# A nanobody against a leucine-rich repeat protein, swap by swap

Our target was a leucine-rich repeat domain protein, with this sequence: MDTALKLDTLSPLGNLKHLELLHITNLKVADESLAFVEHLRSLKELQVSNQFPTEEYAALKAKCGDVKCTHFAPYIYSGLKCSNCGSGQAMVIGKRKPFVCPDCNPKKLEKYQSQFENMVENAT

Our starting binder was a nanobody of 119 residues: EVQLVESGGGLVQPGRSLTLSCAASGFTVSLRNMGWYRQAPGKQRELVAAIFLTDTYYADSVKGRFTISRDNAKNSIYLQMNSLRPEDTALYYCARGKDSYLGSEPDYWGQGTQVTVSS

Co-folded model of the target and the binder:
Amino acid sequence: MDTALKLDTLSPLGNLKHLELLHITNLKVADESLAFVEHLRSLKELQVSNQFPTEEYAALKAKCGDVKCTHFAPYIYSGLKCSNCGSGQAMVIGKRKPFVCPDCNPKKLEKYQSQFENMVENAT
Amino acid sequence: EVQLVESGGGLVQPGRSLTLSCAASGFTVSLRNMGWYRQAPGKQRELVAAIFLTDTYYADSVKGRFTISRDNAKNSIYLQMNSLRPEDTALYYCARGKDSYLGSEPDYWGQGTQVTVSS
């Protein structure tokens, strides 16, 4: 049984104007929103789990692109290896998104990249 | 089979320019964290420039002089080196990063191409 801390929302954190580092891992957020992050005017680094919808990360990439965050991307490499070719698997950013091998399924990963880029453009 | 083949090195005078090329096979360059590293004799290998998706990184020693770029049709990356200095002399390697962080530890390396800047 999972014992991760659960919260309804992180929106109250948006008032922390001097916060420079935010790590929100091992935490389940019911409203699935990262919108509060754009109000953290001093933020330099964000660590976050892959639990949020893709558009939340894309919106932050558009609005807070100077913040260091690995999840401001269409996918990241998580250390898992592809069972077919041994390459690193890409974890597609977003709630319930798949792992995709960039060597076995490059077209599928390119599609996720294009979708993310479109989301970033639309949020700008 | 992953292969990275560097070319374009040579002997040049200070102040001149060179373009290094890295042709990749066995994977799609545009989907990977790619970088240029260099190693001078007796020194540790150091990251010079990296590219992943739309993001780039440059070491402070080369900012404004070197430019990394990618040509997806040729499955290649390049390093444009302008205003070369004797301290740029090194064996230059193309590498593929293991992770998404720019400058992450590579899992594949090329054989290297020598750049020598000397009068």

Let's begin with the site. The target offered a short strand from Tyr75 to Tyr77, a loop carrying Pro102 and Asp103, and a helical stretch including Pro106, Leu109, Glu110 and Gln113. All three of the nanobody's binding loops, CDR1 to CDR3, met the strand, and CDR2 also reached the target's Lys61. Numbering runs sequentially along each chain, not by an antibody scheme.

Every structure and outcome here was computed, and none was measured. Each step was compared with the baseline, the best design up to that point.

## CDR1 beside the target's helix and loop

Once S30R was made, the binder was predicted to grip the target more loosely than the baseline did. The binder's Ser30 had only grazed the target's Tyr75 and Gln113, yet with arginine the complex could not be placed reliably. Perhaps a long side chain was hard to accommodate there.

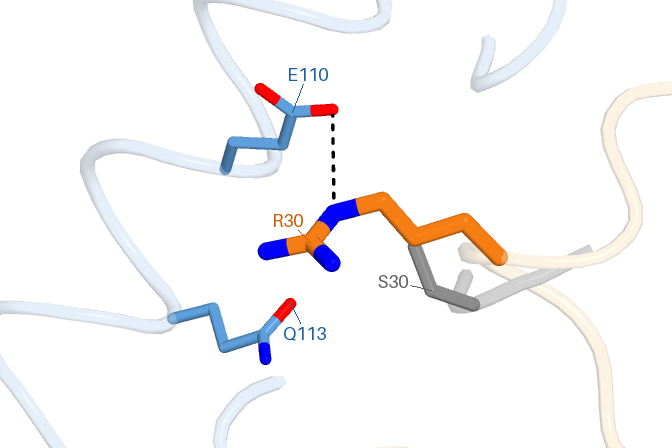
S30R near the target's Glu110 and Gln113, with the old side chain gray, the new one orange and target residues blue. These views use one predicted model apiece and draw its polar contacts as dashes; some don't hold up in repeat predictions, and the text doesn't count them.

For the L31Y variant, predicted affinity fell. The binder's Leu31 had nestled among the target's Tyr75, Pro102, Pro106, Leu109 and Glu110, its backbone hydrogen-bonded to Tyr77. Tyrosine gave no trustworthy pose, so we can only infer that its ring was too bulky for that enclosure.

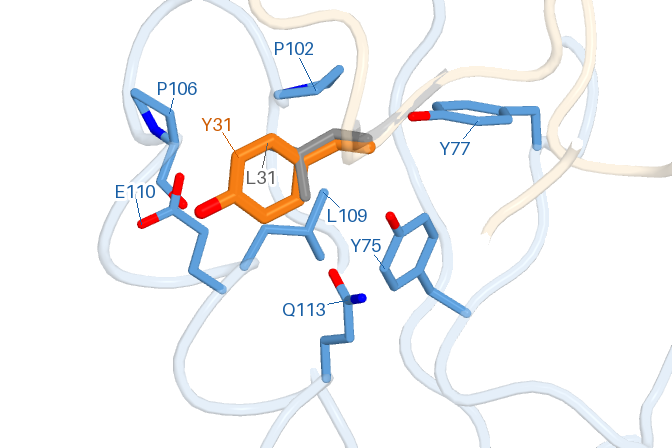
L31Y laid onto the earlier pose, among the target's Tyr75, Pro102, Pro106 and Leu109.

Applied to the baseline, R32N disfavored binding in the prediction. The binder's Arg32 had rested against the target's Tyr77 and Pro102 and formed a salt bridge with Asp103. Asparagine, polar but short and neutral, could not supply that charge pair, and the variant's placement was uncertain.

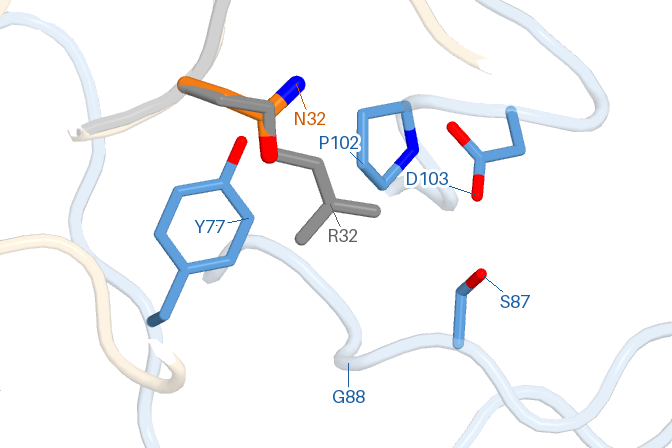
R32N laid onto the earlier pose, with the target's Tyr77, Pro102 and Asp103.

R32V weakened modelled binding. No dependable pose emerged, but valine's small, branched hydrocarbon had neither arginine's reach nor anything to offer the target's acidic Asp103.

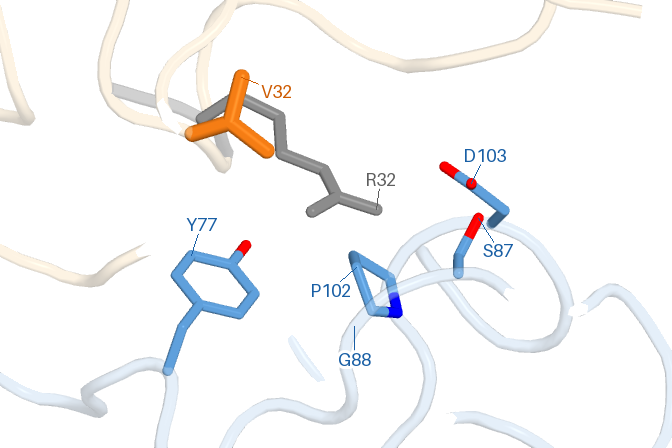
R32V overlaid on the earlier pose, beside the target's Pro102 and Asp103.

Computed binding after R32G was weaker, again without a settled pose. Glycine removed the side chain altogether, presumably giving up both packing and charge, and it may have loosened the loop too.

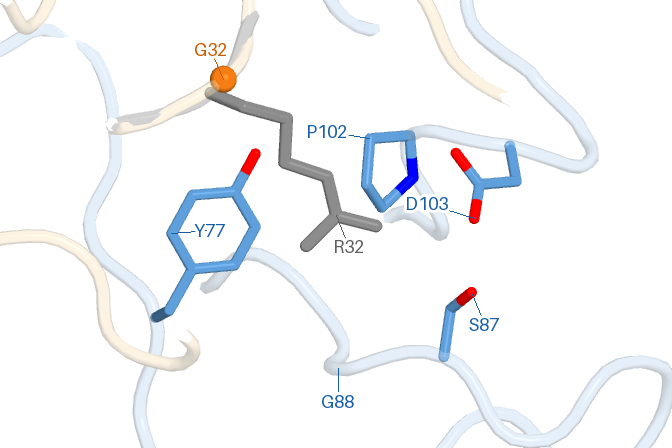
R32G overlaid on the earlier pose, near the target's Tyr77, Pro102 and Asp103.

Here was the call for R32Y: predicted binding was down. The geometry was again unresolved. Tyrosine had plenty of surface for packing, which suggested that bulk could not stand in for arginine's flexible, positively charged arm.

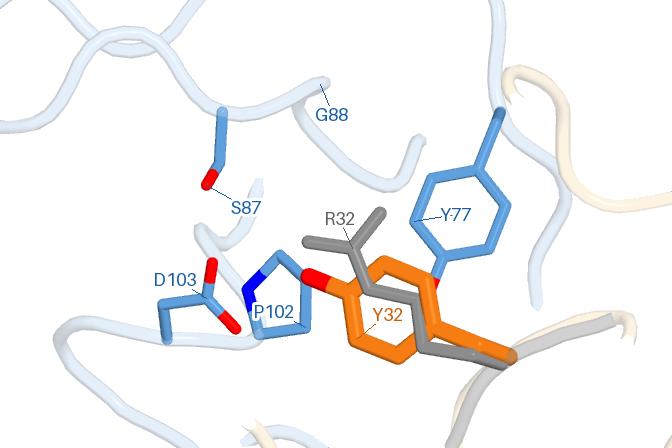
R32Y laid onto the earlier pose, with the target's Tyr77, Ser87 and Asp103.

## The loops around the target's strand

Once L31V and D99M were made together, the binder was predicted to grip more tightly than the baseline. In CDR1, Val31 kept the backbone hydrogen bond to the target's Tyr77 and the packing against Pro102, Pro106 and Leu109, while giving up packing on Tyr75 and Glu110. In CDR3, Asp99 had hardly reached the target's Tyr77, whereas Met99 lay across Tyr77, Ser87, Gly88 and Pro102.

The whole pose shifted. The binder's Thr28 met the target's Pro106, and its Ser30 packed against and hydrogen-bonded to Glu110, while its Phe52 and Ser100 lost packing on the strand. A smaller residue at 31 may have let CDR1 settle, and methionine may have suited the aromatic and proline rings better than a charged aspartate. Neither swap was tested alone, and both were carried forward.

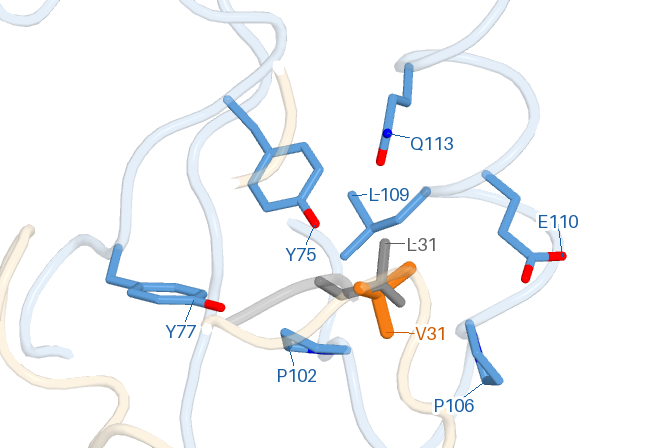
L31V among the target's Tyr75, Tyr77, Pro102, Pro106 and Leu109.

For the L53F variant, predicted affinity rose. In this baseline, Leu53 of CDR2 had leaned on the target's Tyr75. Phenylalanine instead reached Pro74 and the helix residues Gln113, Phe116 and Glu117. Its broad, flat ring probably filled the space between loop and helix more completely. The swap joined the baseline.

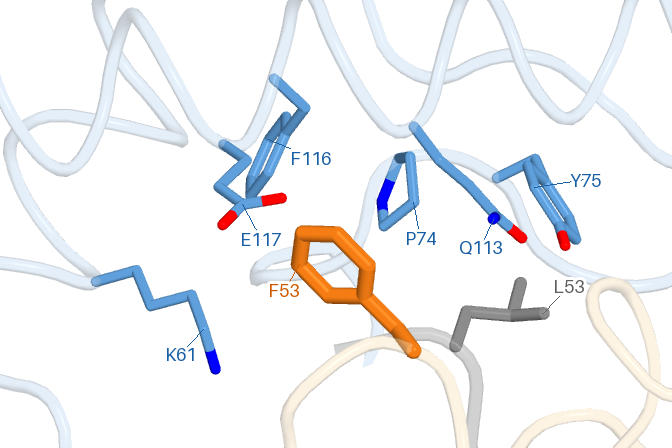
L53F with the target's Pro74, Tyr75, Gln113, Phe116 and Glu117.

Applied to that baseline, K98R favored modelled binding. Lysine and arginine alike merely brushed the target's Tyr77 from this CDR3 position, so direct contacts did not explain the result. Elsewhere, the binder's Arg32 gained a hydrogen bond to the target's Ser87, and its Ser30 lost packing against Glu110. The benefit may have been indirect, and Arg98 was kept.

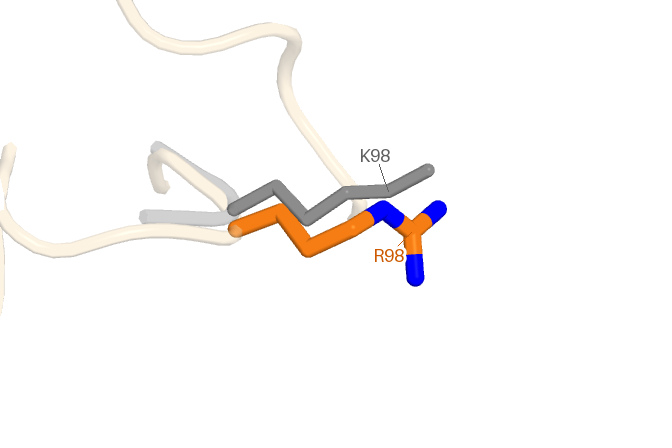
K98R, with no target residue close enough to be drawn.

D55T weakened predicted binding. Asp55 in CDR2 had formed a salt bridge with the target's Lys61, which neutral threonine scarcely touched. The binder's Met99 also came away from the target's Tyr77, although the lost charge pair was the simplest explanation.

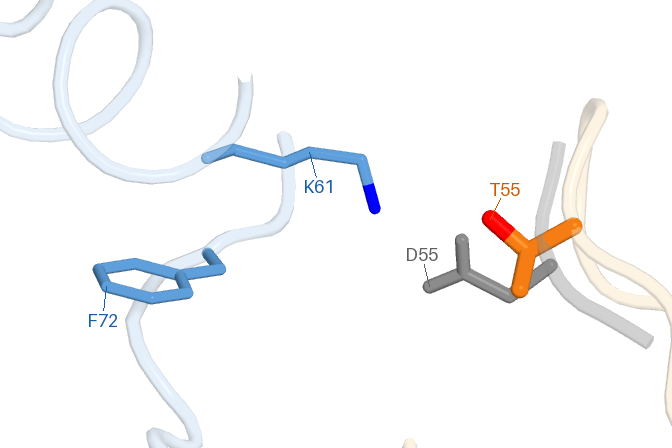
D55T beside the target's Lys61 and Phe72.

Binding after F52W was computed to be weaker. By now Phe52 in CDR2 was back against the target's Tyr75, and tryptophan held that contact. However, the binder's Arg32 lost its hydrogen bond to the target's Ser87, and its Met99 slipped off Tyr77. The larger ring may have nudged the other loops out of position.

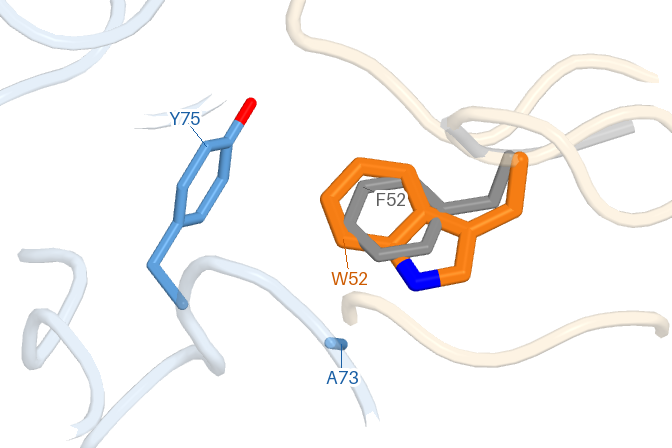
F52W beside the target's Ala73 and Tyr75.

The call for S100Q was that predicted binding went down. Ser100 in CDR3 had tucked against the target's Ile76 and Tyr77, hydrogen-bonding to the backbone of Tyr77. Glutamine only skimmed that tyrosine, and the binder's Arg32 lost its packing there as well. Glutamine can form hydrogen bonds, but it was probably too long to do so this close to the strand.

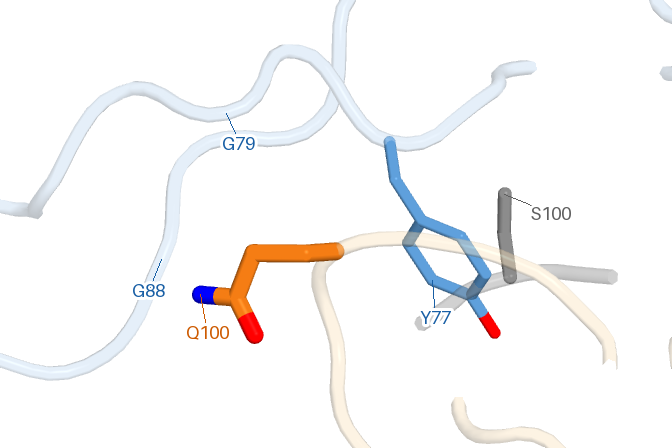
S100Q, with the old binder laid onto the new pose, near the target's Tyr77, Gly79 and Gly88.

## CDR1 and CDR2 along the helical side

Once V31I and T54N were made, the modelled grip was far looser than the baseline's. The binder's Ile31 kept valine's backbone hydrogen bonds to the target's Tyr75 and Tyr77, and extended its packing from Pro106 and Leu109 to include Tyr75, Pro102 and Glu110. In CDR2, Thr54 had lightly touched the target's Lys61 and Glu117, and Asn54 grazed only the latter.

Meanwhile, the binder's Thr28 lost the target's Pro106, Arg32 lost Ser87, and Met99 lost Tyr77. Extra bulk at 31 may have bought local contact at the expense of the wider fit, but we cannot separate its effect from that of T54N.

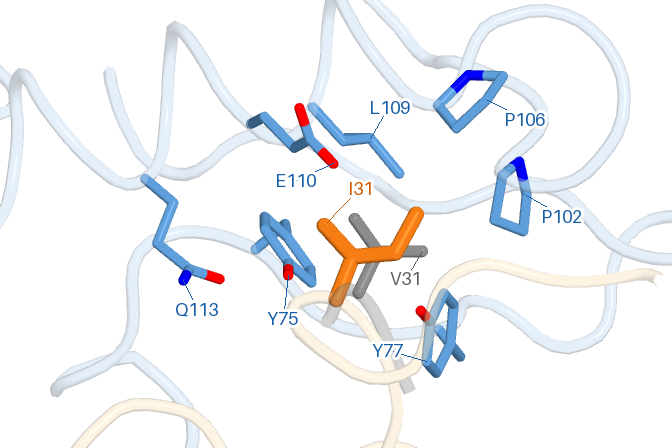
V31I among the target's Tyr75, Pro102, Pro106, Leu109 and Glu110.

For the R32M variant, predicted affinity fell sharply. Methionine preserved the packing against the target's Pro102, but lost arginine's contact with Tyr77, its hydrogen bond to Ser87 and its salt bridge to Asp103. The binder's Ser100 also left the target's Ile76. Length and flexibility were apparently not enough without the charged tip, which every replacement at this position lacked.

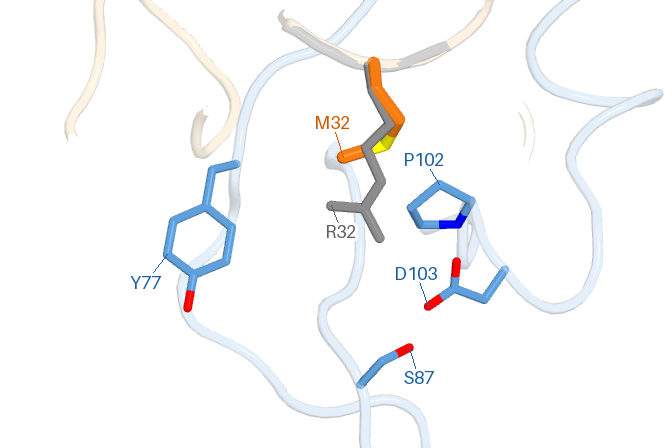
R32M with the target's Tyr77, Ser87, Pro102 and Asp103.

Applied to the baseline, S30Y strongly disfavored computed binding. The binder's Ser30 had hydrogen-bonded to the target's Glu110 and, through its backbone, to Gln113. Tyrosine kept the backbone bond, packed against both residues and made a hydrogen bond to Glu117. But the bond to Glu110 disappeared, the binder's Val31 lost the target's Pro106, and its Arg32 lost Ser87. As with arginine here, a large side chain may have kept CDR1 from seating well.

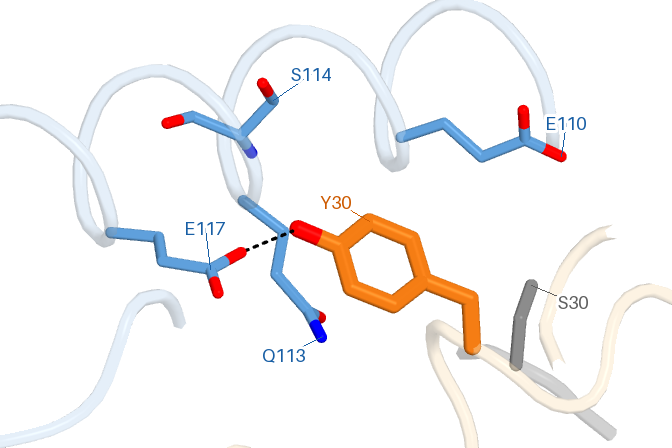
S30Y near the target's Glu110, Gln113, Ser114 and Glu117.

F53R greatly weakened predicted binding. Arginine still lay against the target's Pro74 and Gln113, and added packing on Tyr75 and a hydrogen bond to its backbone, but it gave up Phe116 and Glu117. The binder's Ser30 and Phe52 gained some packing, while Ser30 lost its backbone bond to the target's Gln113 and Arg32 came off Tyr77 and Pro102. A flexible, charged chain seemed a poor substitute for a ring in this partly hydrophobic patch.

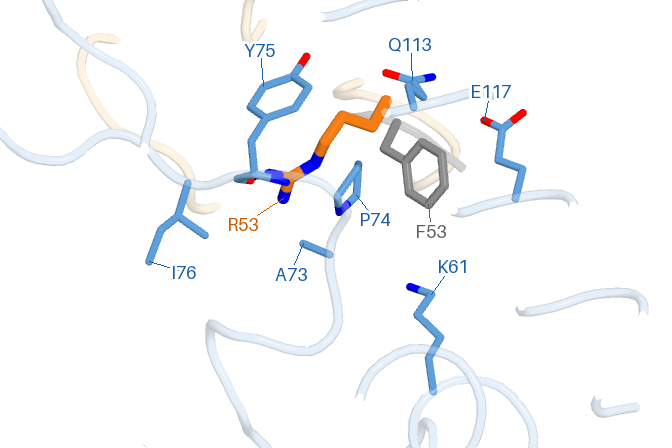
F53R with the target's Pro74, Tyr75, Gln113 and Glu117.

## The whole interface

The best design carried L31V, L53F, K98R and D99M. It was predicted to bind far better than the start, with a confidently modelled interface.

Its sequence was: EVQLVESGGGLVQPGRSLTLSCAASGFTVSVRNMGWYRQAPGKQRELVAAIFFTDTYYADSVKGRFTISRDNAKNSIYLQMNSLRPEDTALYYCARGRMSYLGSEPDYWGQGTQVTVSS

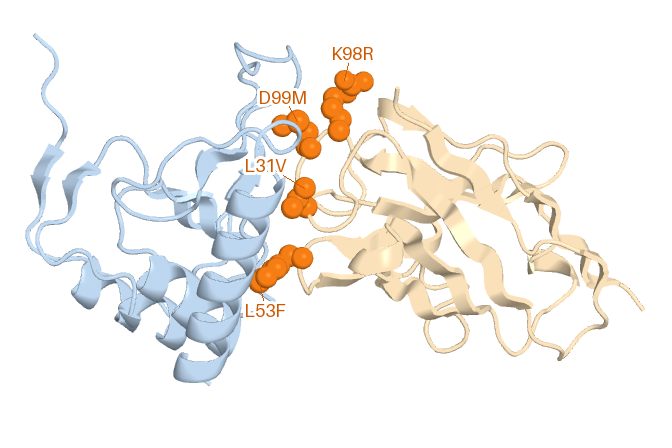
The whole final complex, with the target pale blue, the binder pale orange and the side chains that differ from the start as orange spheres.

So what did this target want from a binder? In CDR1, the predictions favored a small polar serine at 30 facing the target's Glu110, a compact valine at 31 against Pro106 and Leu109, and arginine at 32 paired with Asp103. In CDR2, they favored phenylalanine at 52 on the target's Tyr75, another at 53 reaching Pro74 and Phe116, and aspartate at 55 opposite Lys61. In CDR3, they favored arginine at 98, perhaps indirectly, with hydrophobic methionine at 99 and a short serine at 100 against the target's Tyr77. The support for Val31 and Met99 came as a pair.

The things to avoid, by these predictions, were removing either salt bridge, trading the ring at 53 for a charged chain, and enlarging the binder's residues at 30, 31, 52 or 100. A bigger side chain sometimes touched more of the target itself while the design lost contacts elsewhere.